Researcher: The target is a PAAR domain-containing protein from Pseudomonas, possibly a single domain of it, and the binder is an antibody Fv.

Target sequence: MLPLVRVGDSMSPFGGEVLEGHYEAFGQPVACVGDQARCELHGLTHIAEGTSVAIMDGKLVALHGHECDCGCTLVSSLAASFMVVAP

Starting design: VH: QVQLVQSGAEVKKPGASVKVSCKGSGYTFTKNPIHWVRQAPGQRLEWIGEIVPRYLSTRYNQKFKGRVTLTVDISASTAYMELSSLRSEDTAVYYCARENLRPGEPPYFDVWGQGTLVTVSS VL: DVVMTQSPLSLPVTPGEPASISCRSSQSLTSRYGGNFLNWYLQKPGQSPQLLIYGASNRFSGVPDRFSGSGSGTDFTLKISRVEAEDVGVYYCMQIWDETPTFGQGTKVEIK

In silico complex, binder last:
Amino acid sequence: MLPLVRVGDSMSPFGGEVLEGHYEAFGQPVACVGDQARCELHGLTHIAEGTSVAIMDGKLVALHGHECDCGCTLVSSLAASFMVVAP
Amino acid sequence: QVQLVQSGAEVKKPGASVKVSCKGSGYTFTKNPIHWVRQAPGQRLEWIGEIVPRYLSTRYNQKFKGRVTLTVDISASTAYMELSSLRSEDTAVYYCARENLRPGEPPYFDVWGQGTLVTVSS
Amino acid sequence: DVVMTQSPLSLPVTPGEPASISCRSSQSLTSRYGGNFLNWYLQKPGQSPQLLIYGASNRFSGVPDRFSGSGSGTDFTLKISRVEAEDVGVYYCMQIWDETPTFGQGTKVEIK
């Protein structure tokens, strides 16, 4: 299982920041498919990938390694032991 | 040929709402964000918001907080902008624009609708 | 919001002469990888805006080579090497780095 991604988390390989999320996990909103991010190379983009086993506001929850529309991937700040919790 | 075709001009009274349509053709409608931009007489262009048809994600300029709603009808390849509680200062030409991106480059608006004049007068 | 400031705001030109338009932003529009989140648009009389330059210096498809863009950081320039009658209109710079895209005031180019 992979950790969930939250507002403030980074992107790979060029760096970036998740800008939008829903509810909170450990003090930060949880990122989902369609939420906004900023890639250091491509600028503003949207999260394109998420897990079908966790849904918030009708949107799939994004995990570490999931892609944005620009092709870059999300990097979770959570330890690998913080797995996705099914709704 | 990629086109964005908007609905016709509107005349409204203060306090009313207006809904402008923007129909895309010549491309896969869900592949690109649609932005809305307005231009009041003699003023600069002003960004209103963005909708991403694939995700139904919206982003709004805080200046319009609570008064603007962006929607899409994917089956009709059409985006809509609704502006409520109209004021005389909302008199402007409203444009839709398609965002595009080339790999490794910043994004840009490559196709614009023809514009829709909304006049708000008592 | 990122403030975009253009100069001059009015630019009367003689046909065949060069024109230069400055755009300054209140914060850098250059990513650490050298990309510039600055676009130039032309709005001809009675028309919607049309893209001229993206990424500060890339001419959009179909744009004549007399148009060129340059700059980085907070200072950007659009140049027209030889102004033609069809180039009249209002030129806008636009940033698309910030969450709220913003435009300059516009530079009205007209034939004197």

Where is the site?

Modeller: It spans strands carrying Q36 and H46 and loops including E40 to G43. Binder residues take H: or L: for heavy or light chain, target residues have no prefix, and numbering is sequential along each chain. All structures and changes in binding here are computed, with no measurement to confirm them.

Researcher: What does H:R59Y + L:Y33V do? The arginine rests against Q36, while the tyrosine covers F14, E40 and L41 and hydrogen-bonds to the F14 backbone.

Modeller: The variant is a far poorer predicted binder than the start. It finds no reliable pose, so contacts cannot tell us which substitution is responsible.

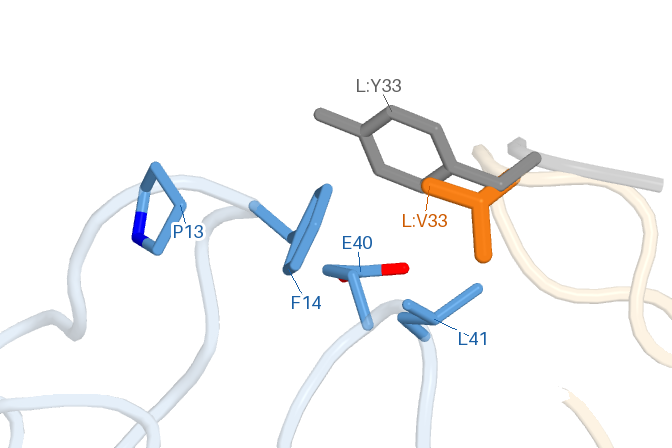
L:Y33V overlaid on the earlier pose near F14, E40 and L41, with the old side chain gray, the new one orange and the target blue. Here and below, any dashes link polar atoms that lie close in one sampled model; the description keeps to bonds found in a majority of the models.

Researcher: And H:P107S, where the CDR-H3 proline only grazes H42?

Modeller: The modelled interface improves greatly, making this the best design so far. Serine merely brushes L44, but H:E50 gains a hydrogen bond to H46, the H:Y55 backbone bonds to K59, and H:R59 forms a salt bridge with E20. H:G104 loses its bond to H42, and L:E99 leaves L19. Removing the rigid proline may let the interface resettle.

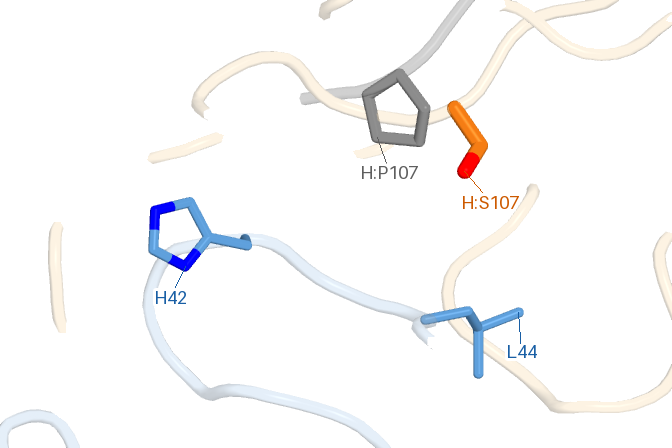
H:P107S beside H42 and L44.

Researcher: Building on that, what about H:Y55K + H:L56Q + H:R59N? The tyrosine lies against V33, G34, H46, A48 and D69, the leucine skims K59, and the arginine engages E20, G34, Q36 and H46.

Modeller: It underperforms badly in silico, with no dependable pose. Replacing two well-connected CDR-H2 residues together probably removes too much support.

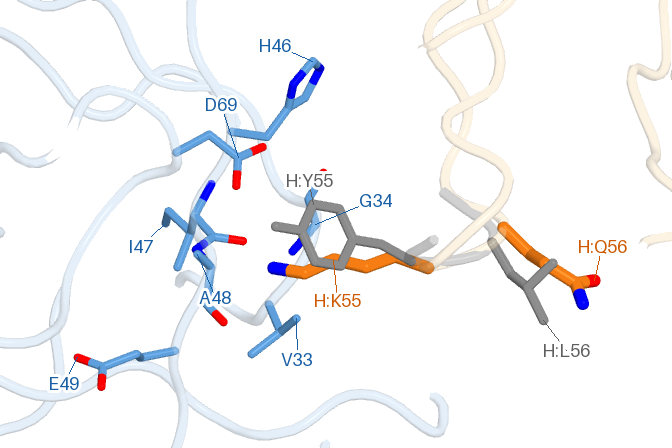
H:Y55K + H:L56Q overlaid on the earlier pose near V33, H46 and D69.

Researcher: In CDR-L3, tryptophan contacts R38, E40 and G43. How does L:W97Q fare?

Modeller: It is predicted to destabilize the complex. The backbone hydrogen bond to R38 survives, but the ring's packing disappears, as do heavy-chain links including the E20 salt bridge. Glutamine seems unable to replace that broad aromatic surface.

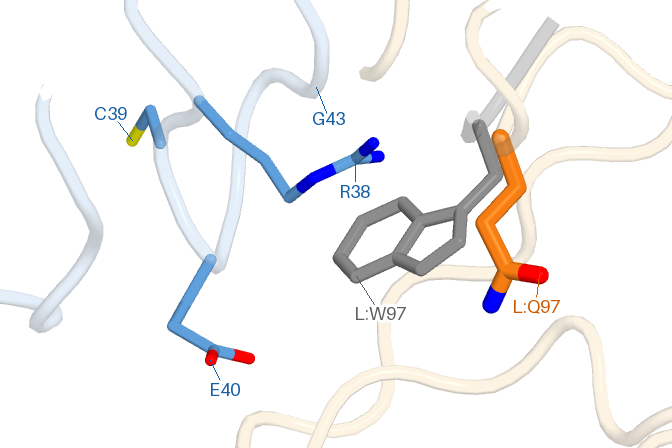
L:W97Q beside R38, E40 and G43.

Researcher: Take H:P33N + H:Y55T + L:S31I. The proline just reaches H46, the tyrosine covers the patch around V33, and the serine bonds to the E40 backbone.

Modeller: The modelled interface deteriorates sharply, and no clear pose emerges. Threonine has less reach than tyrosine and isoleucine lacks serine's hydroxyl, though no single cause can be isolated.

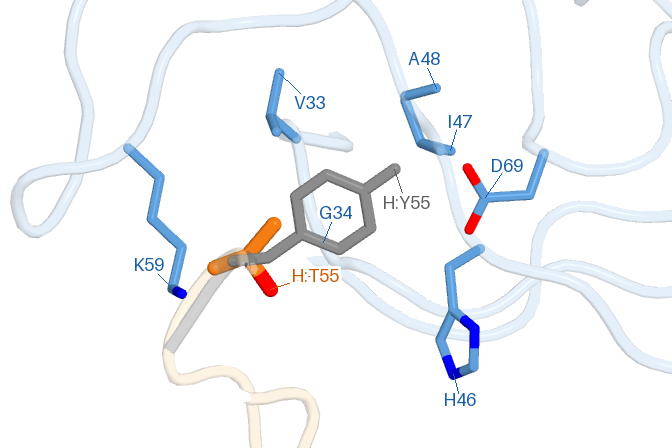
H:Y55T overlaid on the earlier pose near V33, H46 and D69.

Researcher: What about L:Y33V alone, replacing the ring over F14, E40 and L41?

Modeller: Predicted binding is essentially unchanged, and the substitution is not kept. Valine loses the F14 hydrogen bond but touches the same residues, while contacts elsewhere are both gained and lost. This points to H:R59Y as the trouble in the first variant, although the background differs.

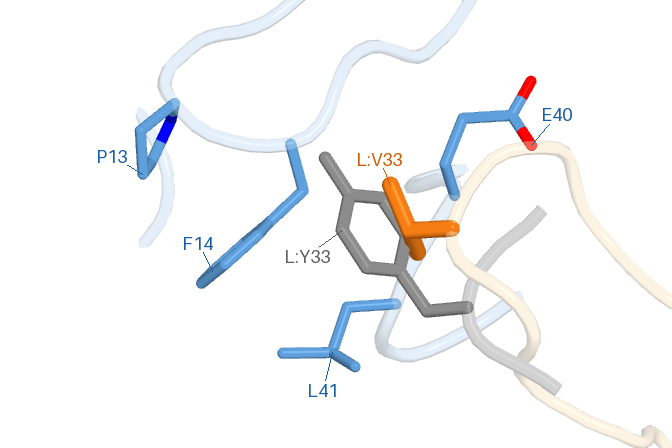
L:Y33V beside F14, E40 and L41.

Researcher: And H:E99R + L:Y33I? The glutamate has no lasting target contact, and the tyrosine sits on that same patch.

Modeller: This is a better predicted binder and becomes the best design so far. H:R99 reaches L44, and isoleucine preserves the tyrosine's packing. H:L101 also meets C70, and H:G104 regains its bond to H42. A closer CDR-H3 fit may explain the gain, but neither substitution is tested alone.

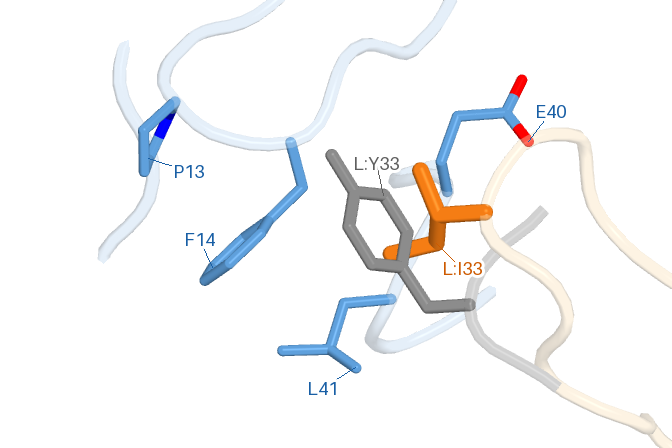
L:Y33I beside F14, E40 and L41.

Researcher: Consider H:R59K + L:R32H + L:F37E. H:R59 bonds to E20, G34, Q36 and H46, L:R32 pairs with E40, and L:F37 lies along L41, H42 and G43.

Modeller: In silico it underperforms severely, leaving the pose uncertain. Lysine keeps the charge but may not reproduce arginine's spread of hydrogen bonds. The light-chain substitutions also remove a positive charge and add a negative one near acidic E40, which is plausibly unfavorable.

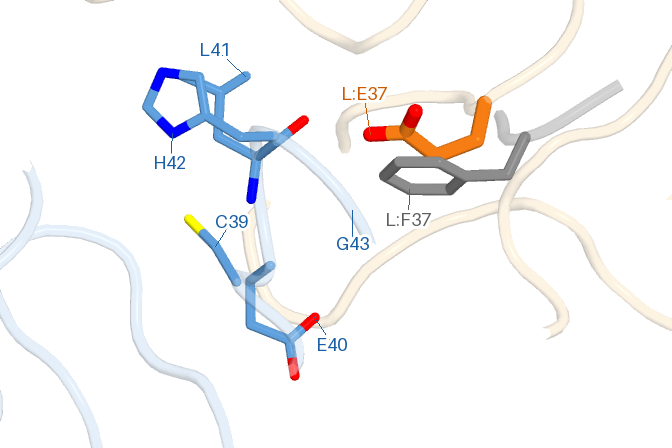
L:F37E overlaid on the earlier pose near E40, L41, H42 and G43.

Researcher: What happens with H:R59Y + L:I33Y + L:E99Y? The arginine holds that polar network, the isoleucine touches F14, E40 and L41, and the glutamate leans on L19.

Modeller: Together they are predicted to destabilize the complex greatly. Both light-chain tyrosines keep the existing contacts. H:Y59 hydrogen-bonds to E20 and rests on Q36 and H46, but loses the salt bridge and arginine's other bonds, which is the likeliest cost.

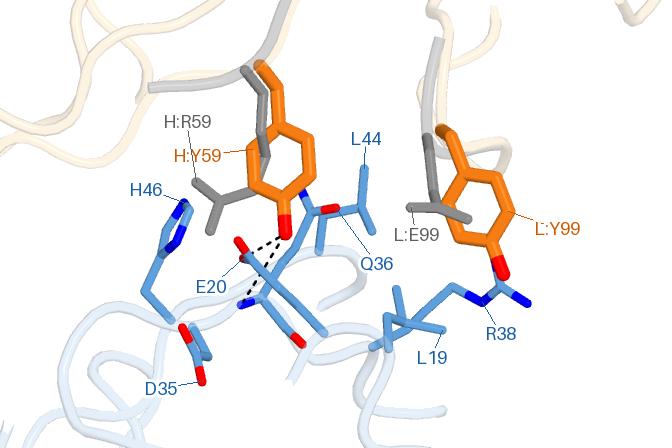
H:R59Y + L:E99Y beside L19, E20, Q36 and H46.

Researcher: How about H:V52K + H:R54Y + H:R99M? These residues respectively touch H46, form a salt bridge with D69 and contact L44.

Modeller: The result is a much poorer predicted binder without a trustworthy pose. A long, charged lysine may fit badly against H46, though the other substitutions could contribute.

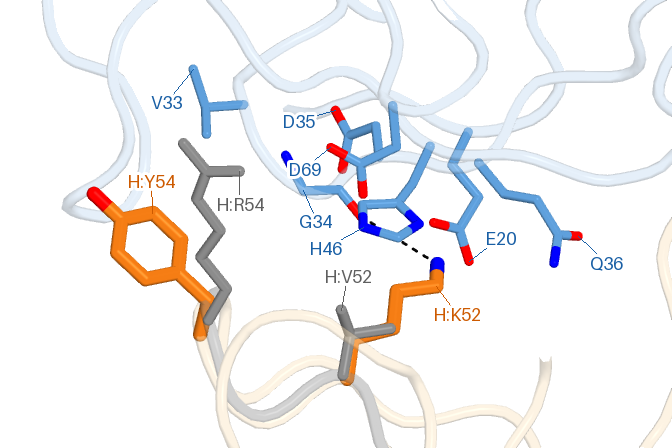
H:V52K + H:R54Y overlaid on the earlier pose near H46 and D69.

Researcher: And L:I33V + L:L38V + L:E99Q? The isoleucine meets F14, E40 and L41, the leucine has no persistent target contact, and the glutamate touches L19.

Modeller: It outperforms the best design so far in silico and replaces it. L:V33 retains the packing, L:V38 still has no steady contact, and L:Q99 keeps L19 while adding a hydrogen bond to Q36. H:R59 loses its own bond to Q36, and H:R54 its D69 salt bridge. The neutral amide may suit this spot, but the gain belongs to the whole set.

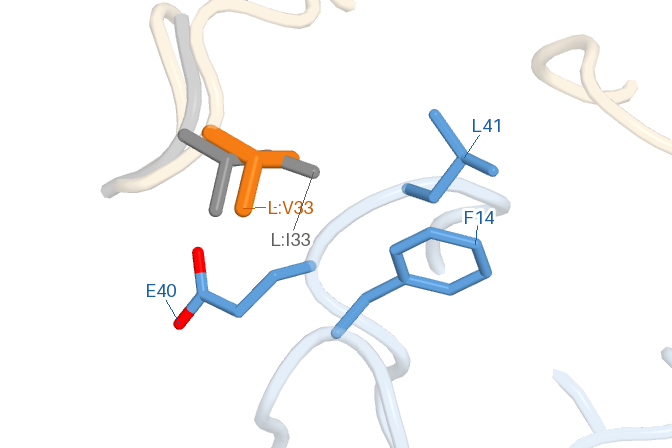
L:I33V beside F14, E40 and L41.

Researcher: What does H:Y55K do by itself? The tyrosine covers V33, G34, H46 and A48, and both touches and hydrogen-bonds to D69.

Modeller: The modelled interface deteriorates. Lysine reaches much the same patch and even forms a salt bridge with D69, so the contacts alone do not explain it. Perhaps a rigid ring fills the space better than a flexible, charged chain.

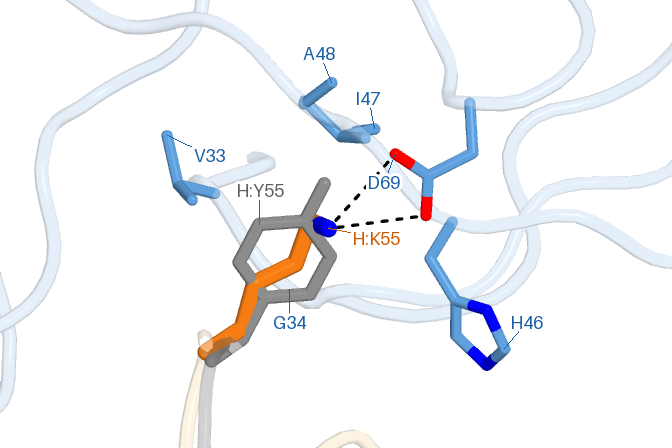
H:Y55K beside V33, H46, I47 and D69.

Researcher: And H:P103N, at a proline that lightly touches H42?

Modeller: The prediction hardly moves, so proline stays. Asparagine only skims H42 and C70, suggesting that this position contributes little.

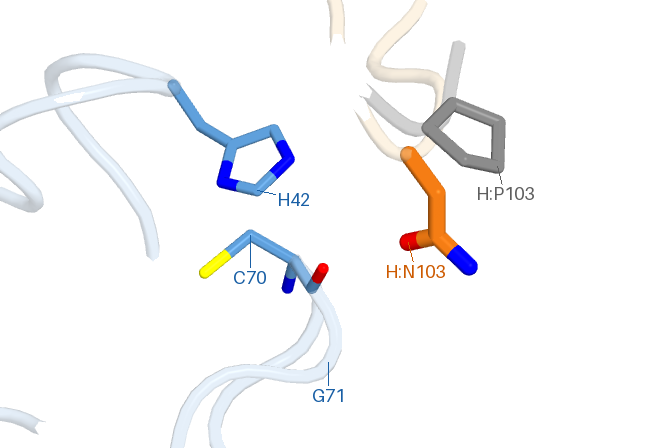
H:P103N beside H42 and C70.

Researcher: What of H:E50R + H:R102K? The glutamate hydrogen-bonds to H46, and the arginine grazes H42.

Modeller: That pair is a poorer predicted binder. H:R50 bonds to E20, Q36 and H46, while H:K102 makes no stable contact. H:R59 loses its G34 bond and Q36 packing, so the new arginine may be competing with it for the same site.

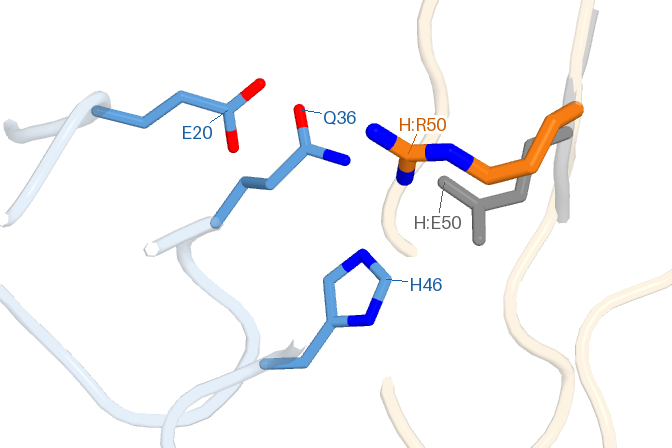
H:E50R beside E20, Q36 and H46.

Researcher: Consider H:V52G + H:R59Q + H:R99T. The valine rests on H46, H:R59 engages E20, G34, Q36 and H46, and H:R99 now just brushes L44 and T45.

Modeller: A large destabilization is predicted. Glycine and threonine lose steady contact, and glutamine offers E20 a hydrogen bond in place of a salt bridge. H:Y55 also loses packing on G34 and H46 and its bond to D69, suggesting that CDR-H2 loosens more widely.

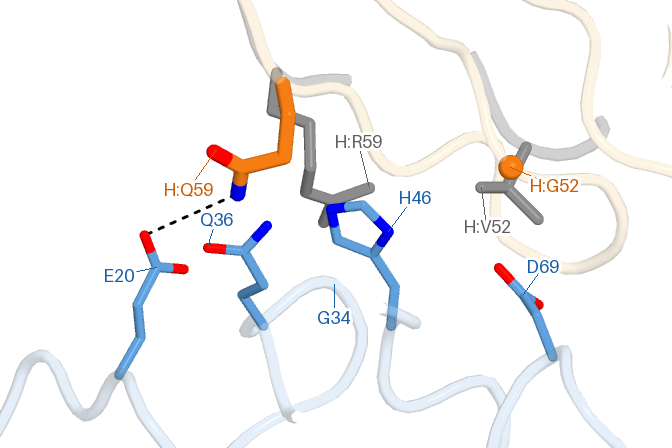
H:R59Q + H:V52G near E20, Q36 and H46, with the old binder overlaid on the new pose.

Researcher: And H:R59Y + H:R99Q + L:Q99Y? The arginines have those same contacts, and the glutamine touches L19 and bonds to Q36.

Modeller: It underperforms by a wide margin in silico. H:Y59 bonds to E20 and G34 but cannot pair charges, H:Q99 skims L44, and L:Y99 keeps L19 without the Q36 bond. H:E50 also loses its bond to H46. A weakened polar network is the probable cause.

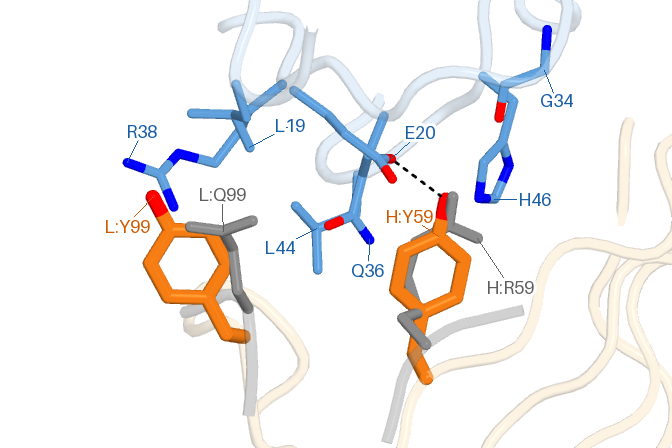
H:R59Y + L:Q99Y beside L19, E20, Q36 and H46.

Researcher: Which design ranks highest overall?

Modeller: The one carrying H:P107S + H:E99R + L:Y33V + L:L38V + L:E99Q. It is a far better predicted binder than the start, with a confidently modelled interface.

Final design: VH: QVQLVQSGAEVKKPGASVKVSCKGSGYTFTKNPIHWVRQAPGQRLEWIGEIVPRYLSTRYNQKFKGRVTLTVDISASTAYMELSSLRSEDTAVYYCARRNLRPGEPSYFDVWGQGTLVTVSS VL: DVVMTQSPLSLPVTPGEPASISCRSSQSLTSRVGGNFVNWYLQKPGQSPQLLIYGASNRFSGVPDRFSGSGSGTDFTLKISRVEAEDVGVYYCMQIWDQTPTFGQGTKVEIK

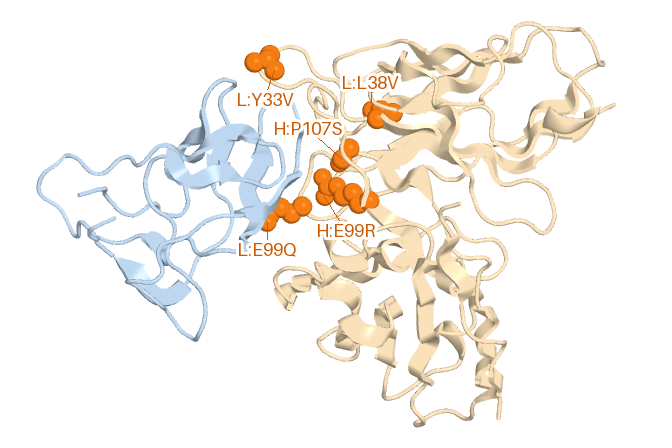
The final complex, with the target pale blue, the binder pale orange and side chains that differ from the start as orange spheres.

Researcher: What does this target want from a binder?

Modeller: The predictions favor arginine at H:59, linking E20, G34, Q36 and H46, supported by glutamate at H:50 and a compact valine at H:52. Every variant replacing H:R59 fares far worse, although each carries other substitutions too. Single substitutions support keeping the aromatic rings of H:Y55 and L:W97.

Along the E40 loop, the favored design keeps L:S31 and L:R32 for hydrogen bonds and L:F37 for packing, while a small hydrophobic residue suffices at L:33. Serine over proline at H:107 is the clearest individual gain; arginine at H:99 and glutamine at L:99 are favored only as parts of combinations. The predictions argue against trading the key rings for flexible polar chains and, more tentatively, against an acid near E40 or another arginine crowding H:R59.